Student: The target is a bacterial stress-response A/B barrel domain-containing protein.

Target sequence: MLHHIVLFTWNDKVPAGHPAIAANELRQYAATLDGLVSYHCGPNAGHTPTAADFAVSAVFEDVAAWHAYDTADEHNRIRAEIFGPYVATRSVIQFDS

Starting nanobody: EVQLVESGGGLVKPGGSLRLSCAASGFTISDVDAAWFRQAPGKEREFVSAINGGGGTHYADSVKGRFTISRDNAKNSLYLQMNSLRAEDTAVYYCAAEVPPGPGVYLWYWGQGTLVTVSS

Tutor: All structures and binding effects discussed here are computed predictions, not measurements.

Student: Numbering each chain sequentially, what do the binder replacements H58D, G104H and V105N do?

Tutor: The modelled interface improves greatly, making this variant the incumbent, the design to build on and compare against. In CDR2, H58 touches only target V63, whereas D58 also packs against target H67 and hydrogen bonds to it. In CDR3, G104 grazes target V87 and R90, while H104 rests on target A88. Position 105 stays against target G84. The new contacts plausibly help, but their contributions cannot be separated.

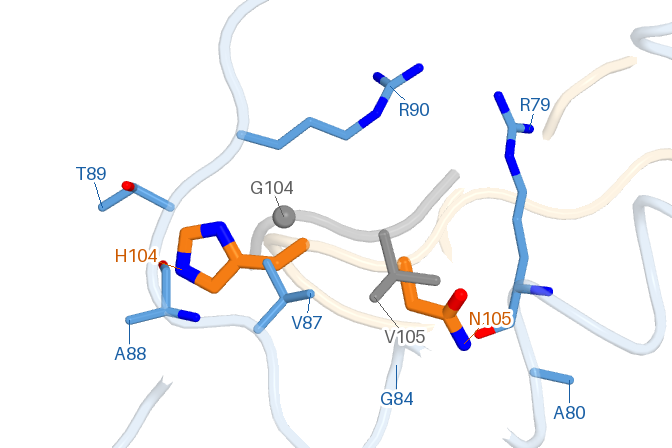
G104H and V105N near target R79, G84, A88 and R90, with old side chains gray, new ones orange and target residues blue. Each close-up shows one of several predicted models, with close polar atoms joined by dashes; only those that persist from model to model count as bonds in the text.

Student: What about D58Y, Y106G and L107F?

Tutor: Predicted binding is sharply reduced, and no reliable pose emerges. In the incumbent, D58 bonds to target H67, the Y106 backbone bonds to target R79, and L107 lies against target N76 and A80. Disturbing any of these could be responsible.

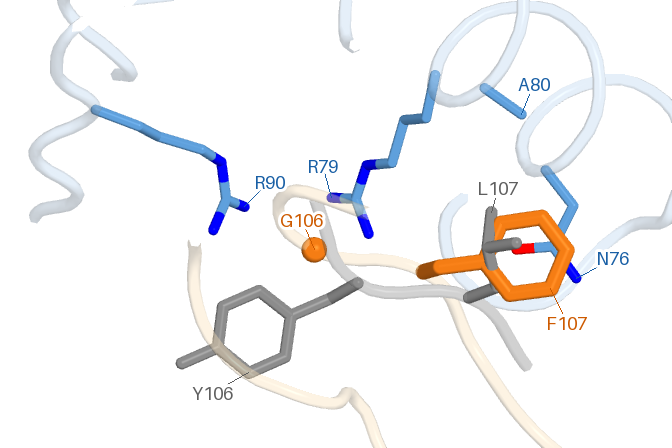
L107F and Y106G beside target N76, R79, A80 and R90.

Student: And A34M, P101V and G102S?

Tutor: This is a better predicted binder and becomes the incumbent. None of these positions, in CDR1 and CDR3, touches the target consistently before or after, although binder framework residue F37 gains contact with target A68. The effect may be indirect, perhaps through loop shape.

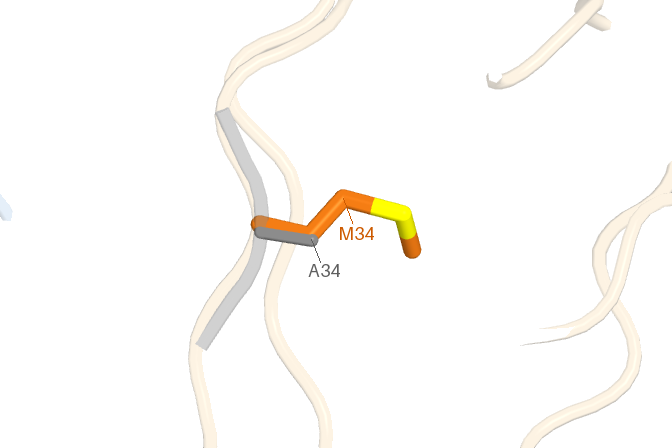
A34M, with no target residue near enough to draw.

Student: How do A50Q, E98D and W108S fare?

Tutor: The modelled interaction gets much weaker. Q50 adds a hydrogen bond to target H67, but binder D58 loses its hold there. The shorter D98 loses the salt bridge to target R79 while staying near negatively charged target D70. S108 gains a bond to R79 but gives up tryptophan's packing and side-chain bond with D70. The new polar contacts apparently cannot repay these losses.

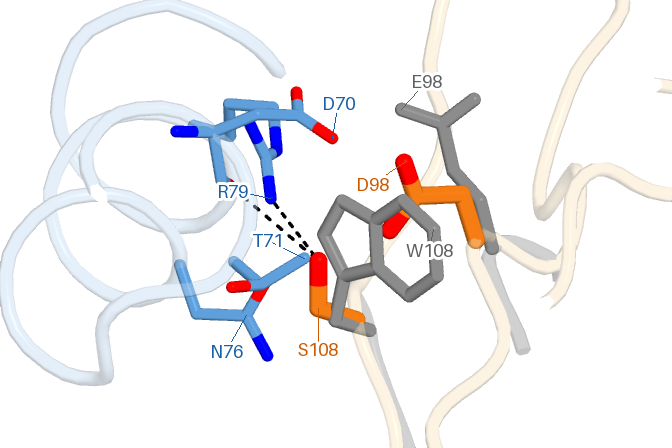
W108S and E98D with target D70, T71, N76 and R79.

Student: What does G56R do alone?

Tutor: Predicted binding is essentially unchanged, so the incumbent stays. Neither glycine nor arginine at this CDR2 position makes lasting contact with the target.

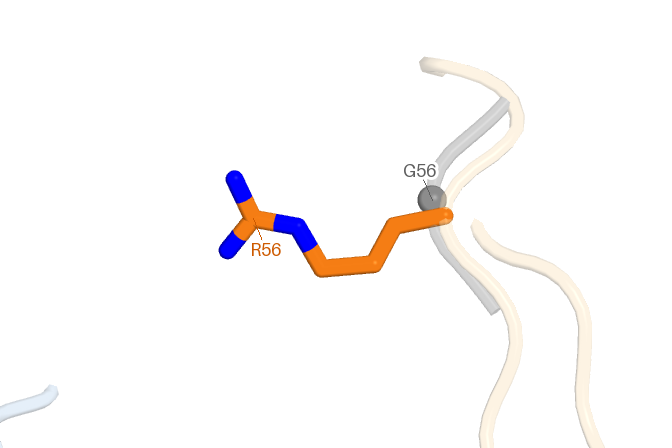
G56R, with no target residue within drawing range.

Student: What happens with D58V, N105F and W108Q?

Tutor: The modelled interface deteriorates badly, leaving no dependable pose to inspect. Valine cannot supply the side-chain bond to target H67, and glutamine lacks the broad ring that covers target D70 and T71, so both are suspects.

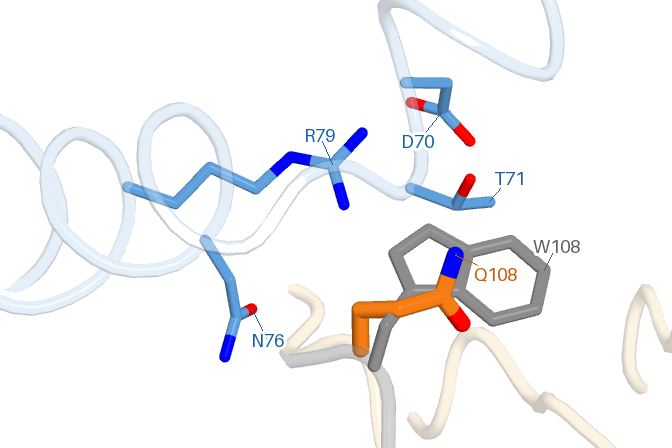
W108Q beside target D70, T71, N76 and R79.

Student: Suppose N52S accompanies the reversions D58H and N105V?

Tutor: That gives a far poorer predicted binder. Position 52 still makes no stable contact, and position 105 still touches target G84. H58, however, loses aspartate's contacts with target V63 and H67, and binder F37 leaves target A68. This suggests that D58 matters, without isolating it.

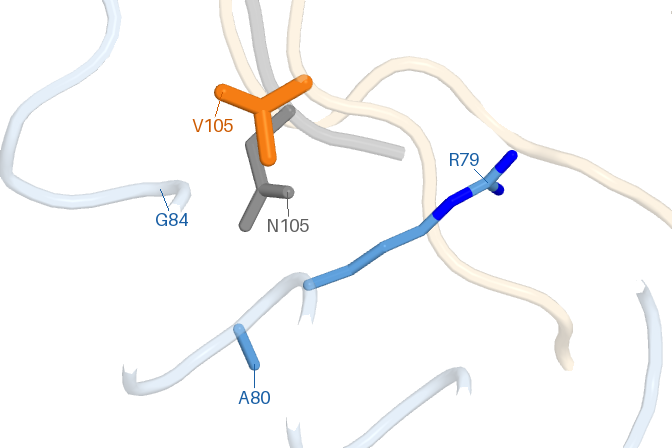
N105V near target R79, A80 and G84.

Student: How about D58S, H104Y and N105Y?

Tutor: Predicted binding is greatly reduced. S58 keeps the hydrogen bond to target H67 but not the packing. Y104 still touches target A88 but loses histidine's bond to its backbone, and binder F37 loses contact with A88. Added packing between Y105 and target R79 apparently does not compensate.

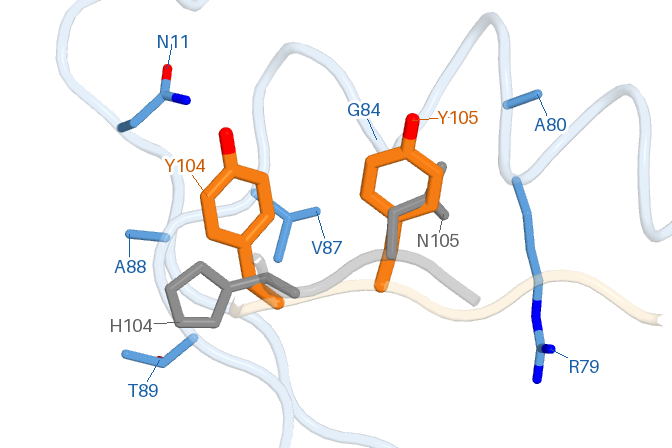
H104Y and N105Y among target R79, G84, V87, A88 and T89.

Student: What does L107I do by itself?

Tutor: The modelled interaction gets weaker. Leucine sits against target N76 and A80, whereas isoleucine only brushes target A88 and T89 in a different binding pose. Isoleucine branches closer to the backbone, so shape probably matters here beyond hydrophobicity.

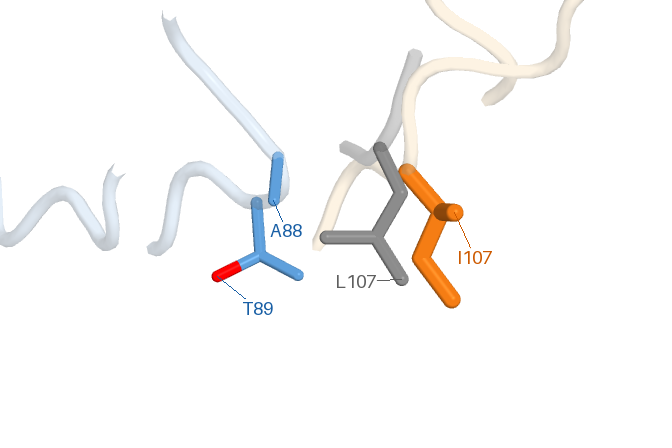
L107I near target A88 and T89, with the old binder overlaid on the new pose.

Student: And D58E, N105D and L107Q?

Tutor: The modelled interface deteriorates severely. The binder shifts, taking position 58 from target V63 and H67 to target N76, near the like charge of target D73. D105 bonds to target S91, while Q107 scarcely reaches target A88 and T89. Losing leucine's fit may encourage the move.

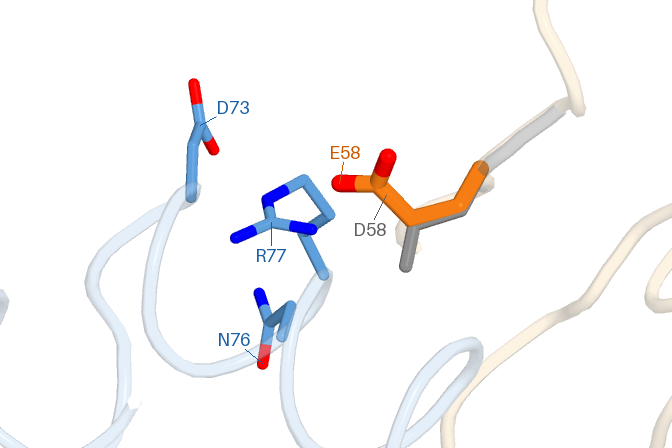
D58E near target D73, N76 and R77, with the old binder overlaid on the new pose.

Student: What comes of A50H, N105Q and L107H?

Tutor: This variant is a much poorer predicted binder. Its pose changes: position 50 moves from target H67 to A80, 105 from target G84 to S91, and 107 from target N76 and A80 to T89. These new contacts seem poor substitutes for the old ones.

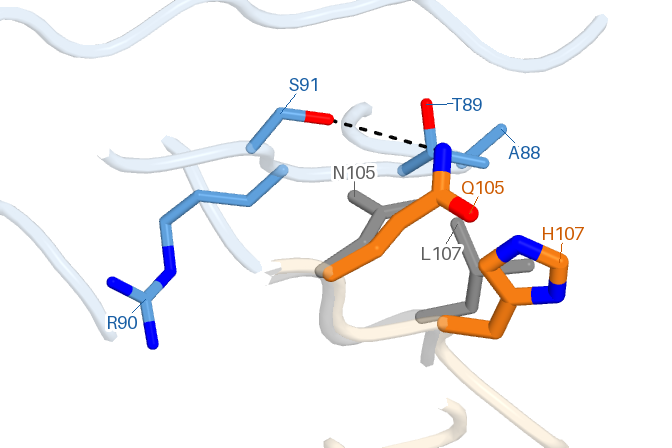
L107H and N105Q by target A88 to S91, with the old binder superimposed on the new pose.

Student: What about A50M, D58G and N105Q?

Tutor: Predicted binding is reduced substantially, and the binder's placement is uncertain. Glycine removes the side chain that meets target V63 and H67, and methionine might crowd H67 where alanine fits.

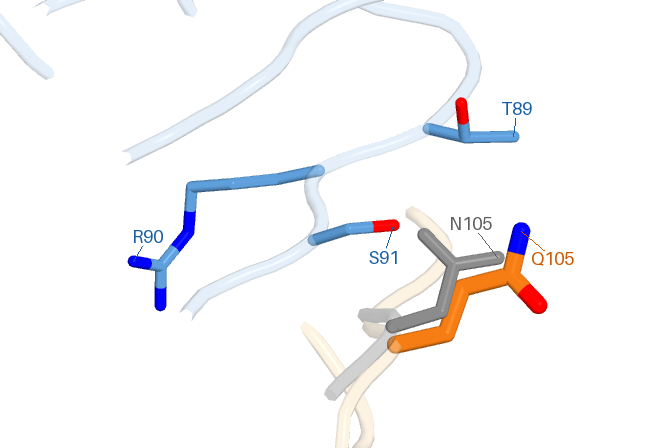
N105Q by target T89, R90 and S91, with the old binder superimposed on the new pose.

Student: How do D58E, E98D and N105V compare?

Tutor: The modelled interaction is weaker. E58 still bonds to target H67, D98 keeps the salt bridge to target R79, and V105 stays on target G84. Packing is lost between position 58 and H67, and between binder F37 and target A68, so preserving charge may not preserve fit.

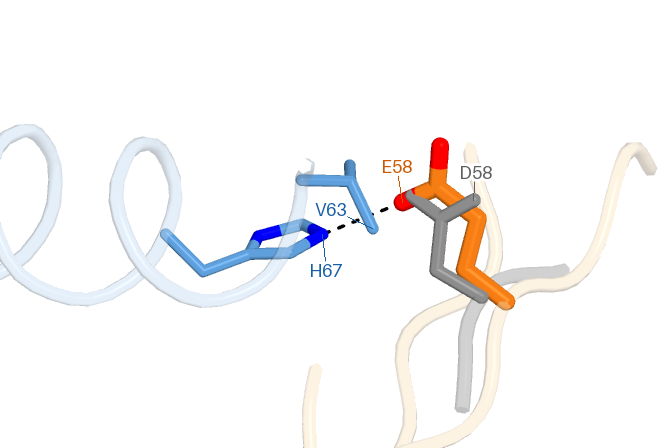
D58E with target V63 and H67.

Student: And D58A, Y106K and L107N?

Tutor: The modelled interface deteriorates markedly, with no trustworthy pose. Alanine cannot reproduce the bond to target H67, and asparagine puts a polar group where leucine meets target N76 and A80. Either could contribute, as could losing the tyrosine ring.

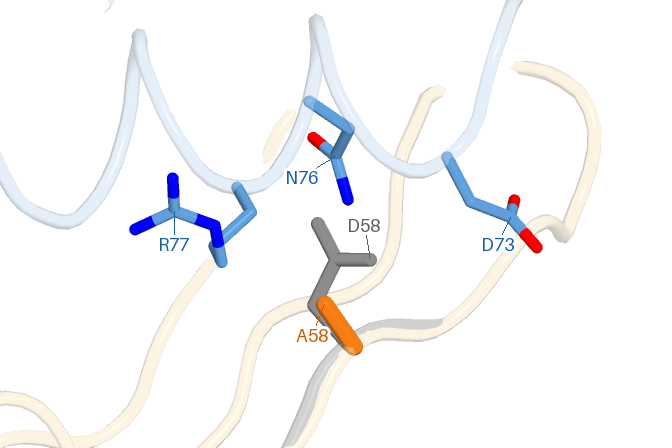
D58A near target D73, N76 and R77, with the old binder laid over the new pose.

Student: What follows from A50E, L107Y and W108N?

Tutor: A far weaker modelled interaction results. The original residues pack against target H67, D70, T71, N76 and A80, so much of the helical contact surface is at stake. Without a credible pose, the cause remains unresolved.

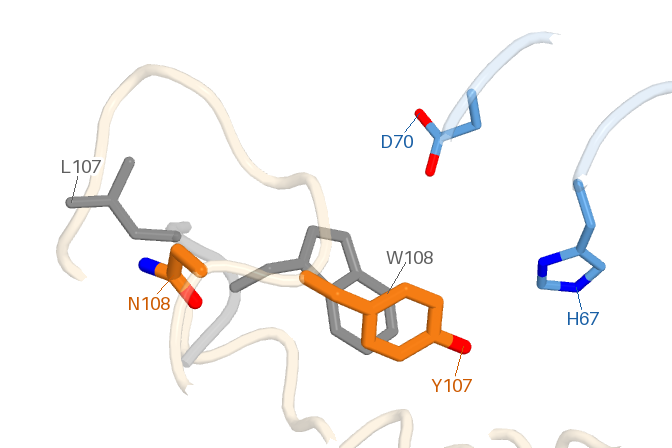
W108N and L107Y near target H67 and D70, with the old binder laid over the new pose.

Student: What about Y106S, L107F and W108A?

Tutor: Predicted binding is heavily reduced, and the binder finds no convincing placement. Alanine can match neither tryptophan's coverage of target D70 and T71 nor its side-chain hydrogen bonding, though the neighbouring replacements may also hurt.

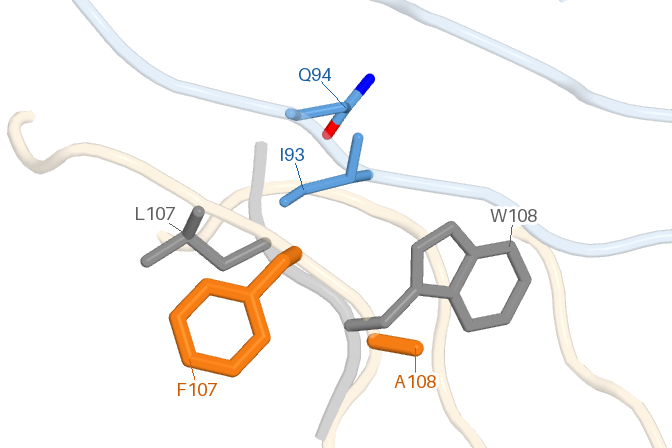
L107F and W108A near target I93 and Q94, with the old binder overlaid on the new pose.

Student: What does E98K do?

Tutor: The modelled interface improves, and this variant becomes the incumbent. E98 forms a salt bridge with target R79 but sits near the like charge of target D70. K98 has no persistent target contact, so the benefit may come from relieving repulsion. Binder Y106 now packs against D70 and hydrogen bonds to it, binder N105 moves from target G84 to R79, and binder L107 loses contact with target A80.

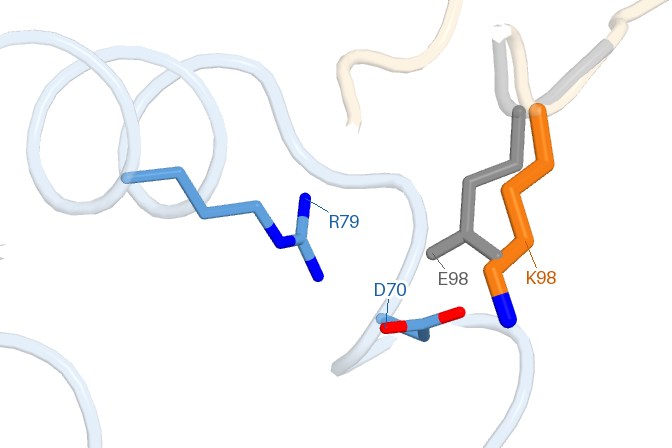
E98K with target D70 and R79.

Student: Which design is best overall?

Tutor: The incumbent carrying A34M, H58D, E98K, P101V, G102S, G104H and V105N. It is a far better predicted binder than the start, with a confidently modelled interface.

Final sequence: EVQLVESGGGLVKPGGSLRLSCAASGFTISDVDMAWFRQAPGKEREFVSAINGGGGTDYADSVKGRFTISRDNAKNSLYLQMNSLRAEDTAVYYCAAKVPVSPHNYLWYWGQGTLVTVSS

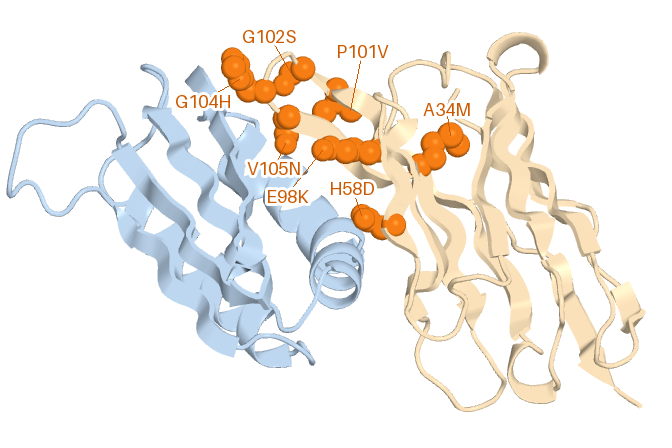
The whole final complex, with the target pale blue, the binder pale orange and side chains differing from the start as orange spheres.

Student: So what does this target want from a binder?

Tutor: The predictions favor a CDR3 that combines packing with hydrogen bonds. Binder W108 covers target D70 and T71 and bonds to D70 and N76, while aromatic Y106 engages target D70 and R79. Leucine at 107 fits against target N76. Polar H104 bonds to the target backbone at A88 and R90, and N105 does so at R79.

Around target V63 and H67, they favor a short hydrogen-bonding aspartate at binder position 58 and a small alanine at 50. The binder's framework aromatics F37, F47 and W110 pack along the same helix. Most of these preferences are inferred from contacts and combined replacements; those at 98 and 107 are isolated.

The predictions argue against an acidic residue at binder position 98 near target D70, against shrinking W108 or exchanging D58, and against replacing L107, even with isoleucine.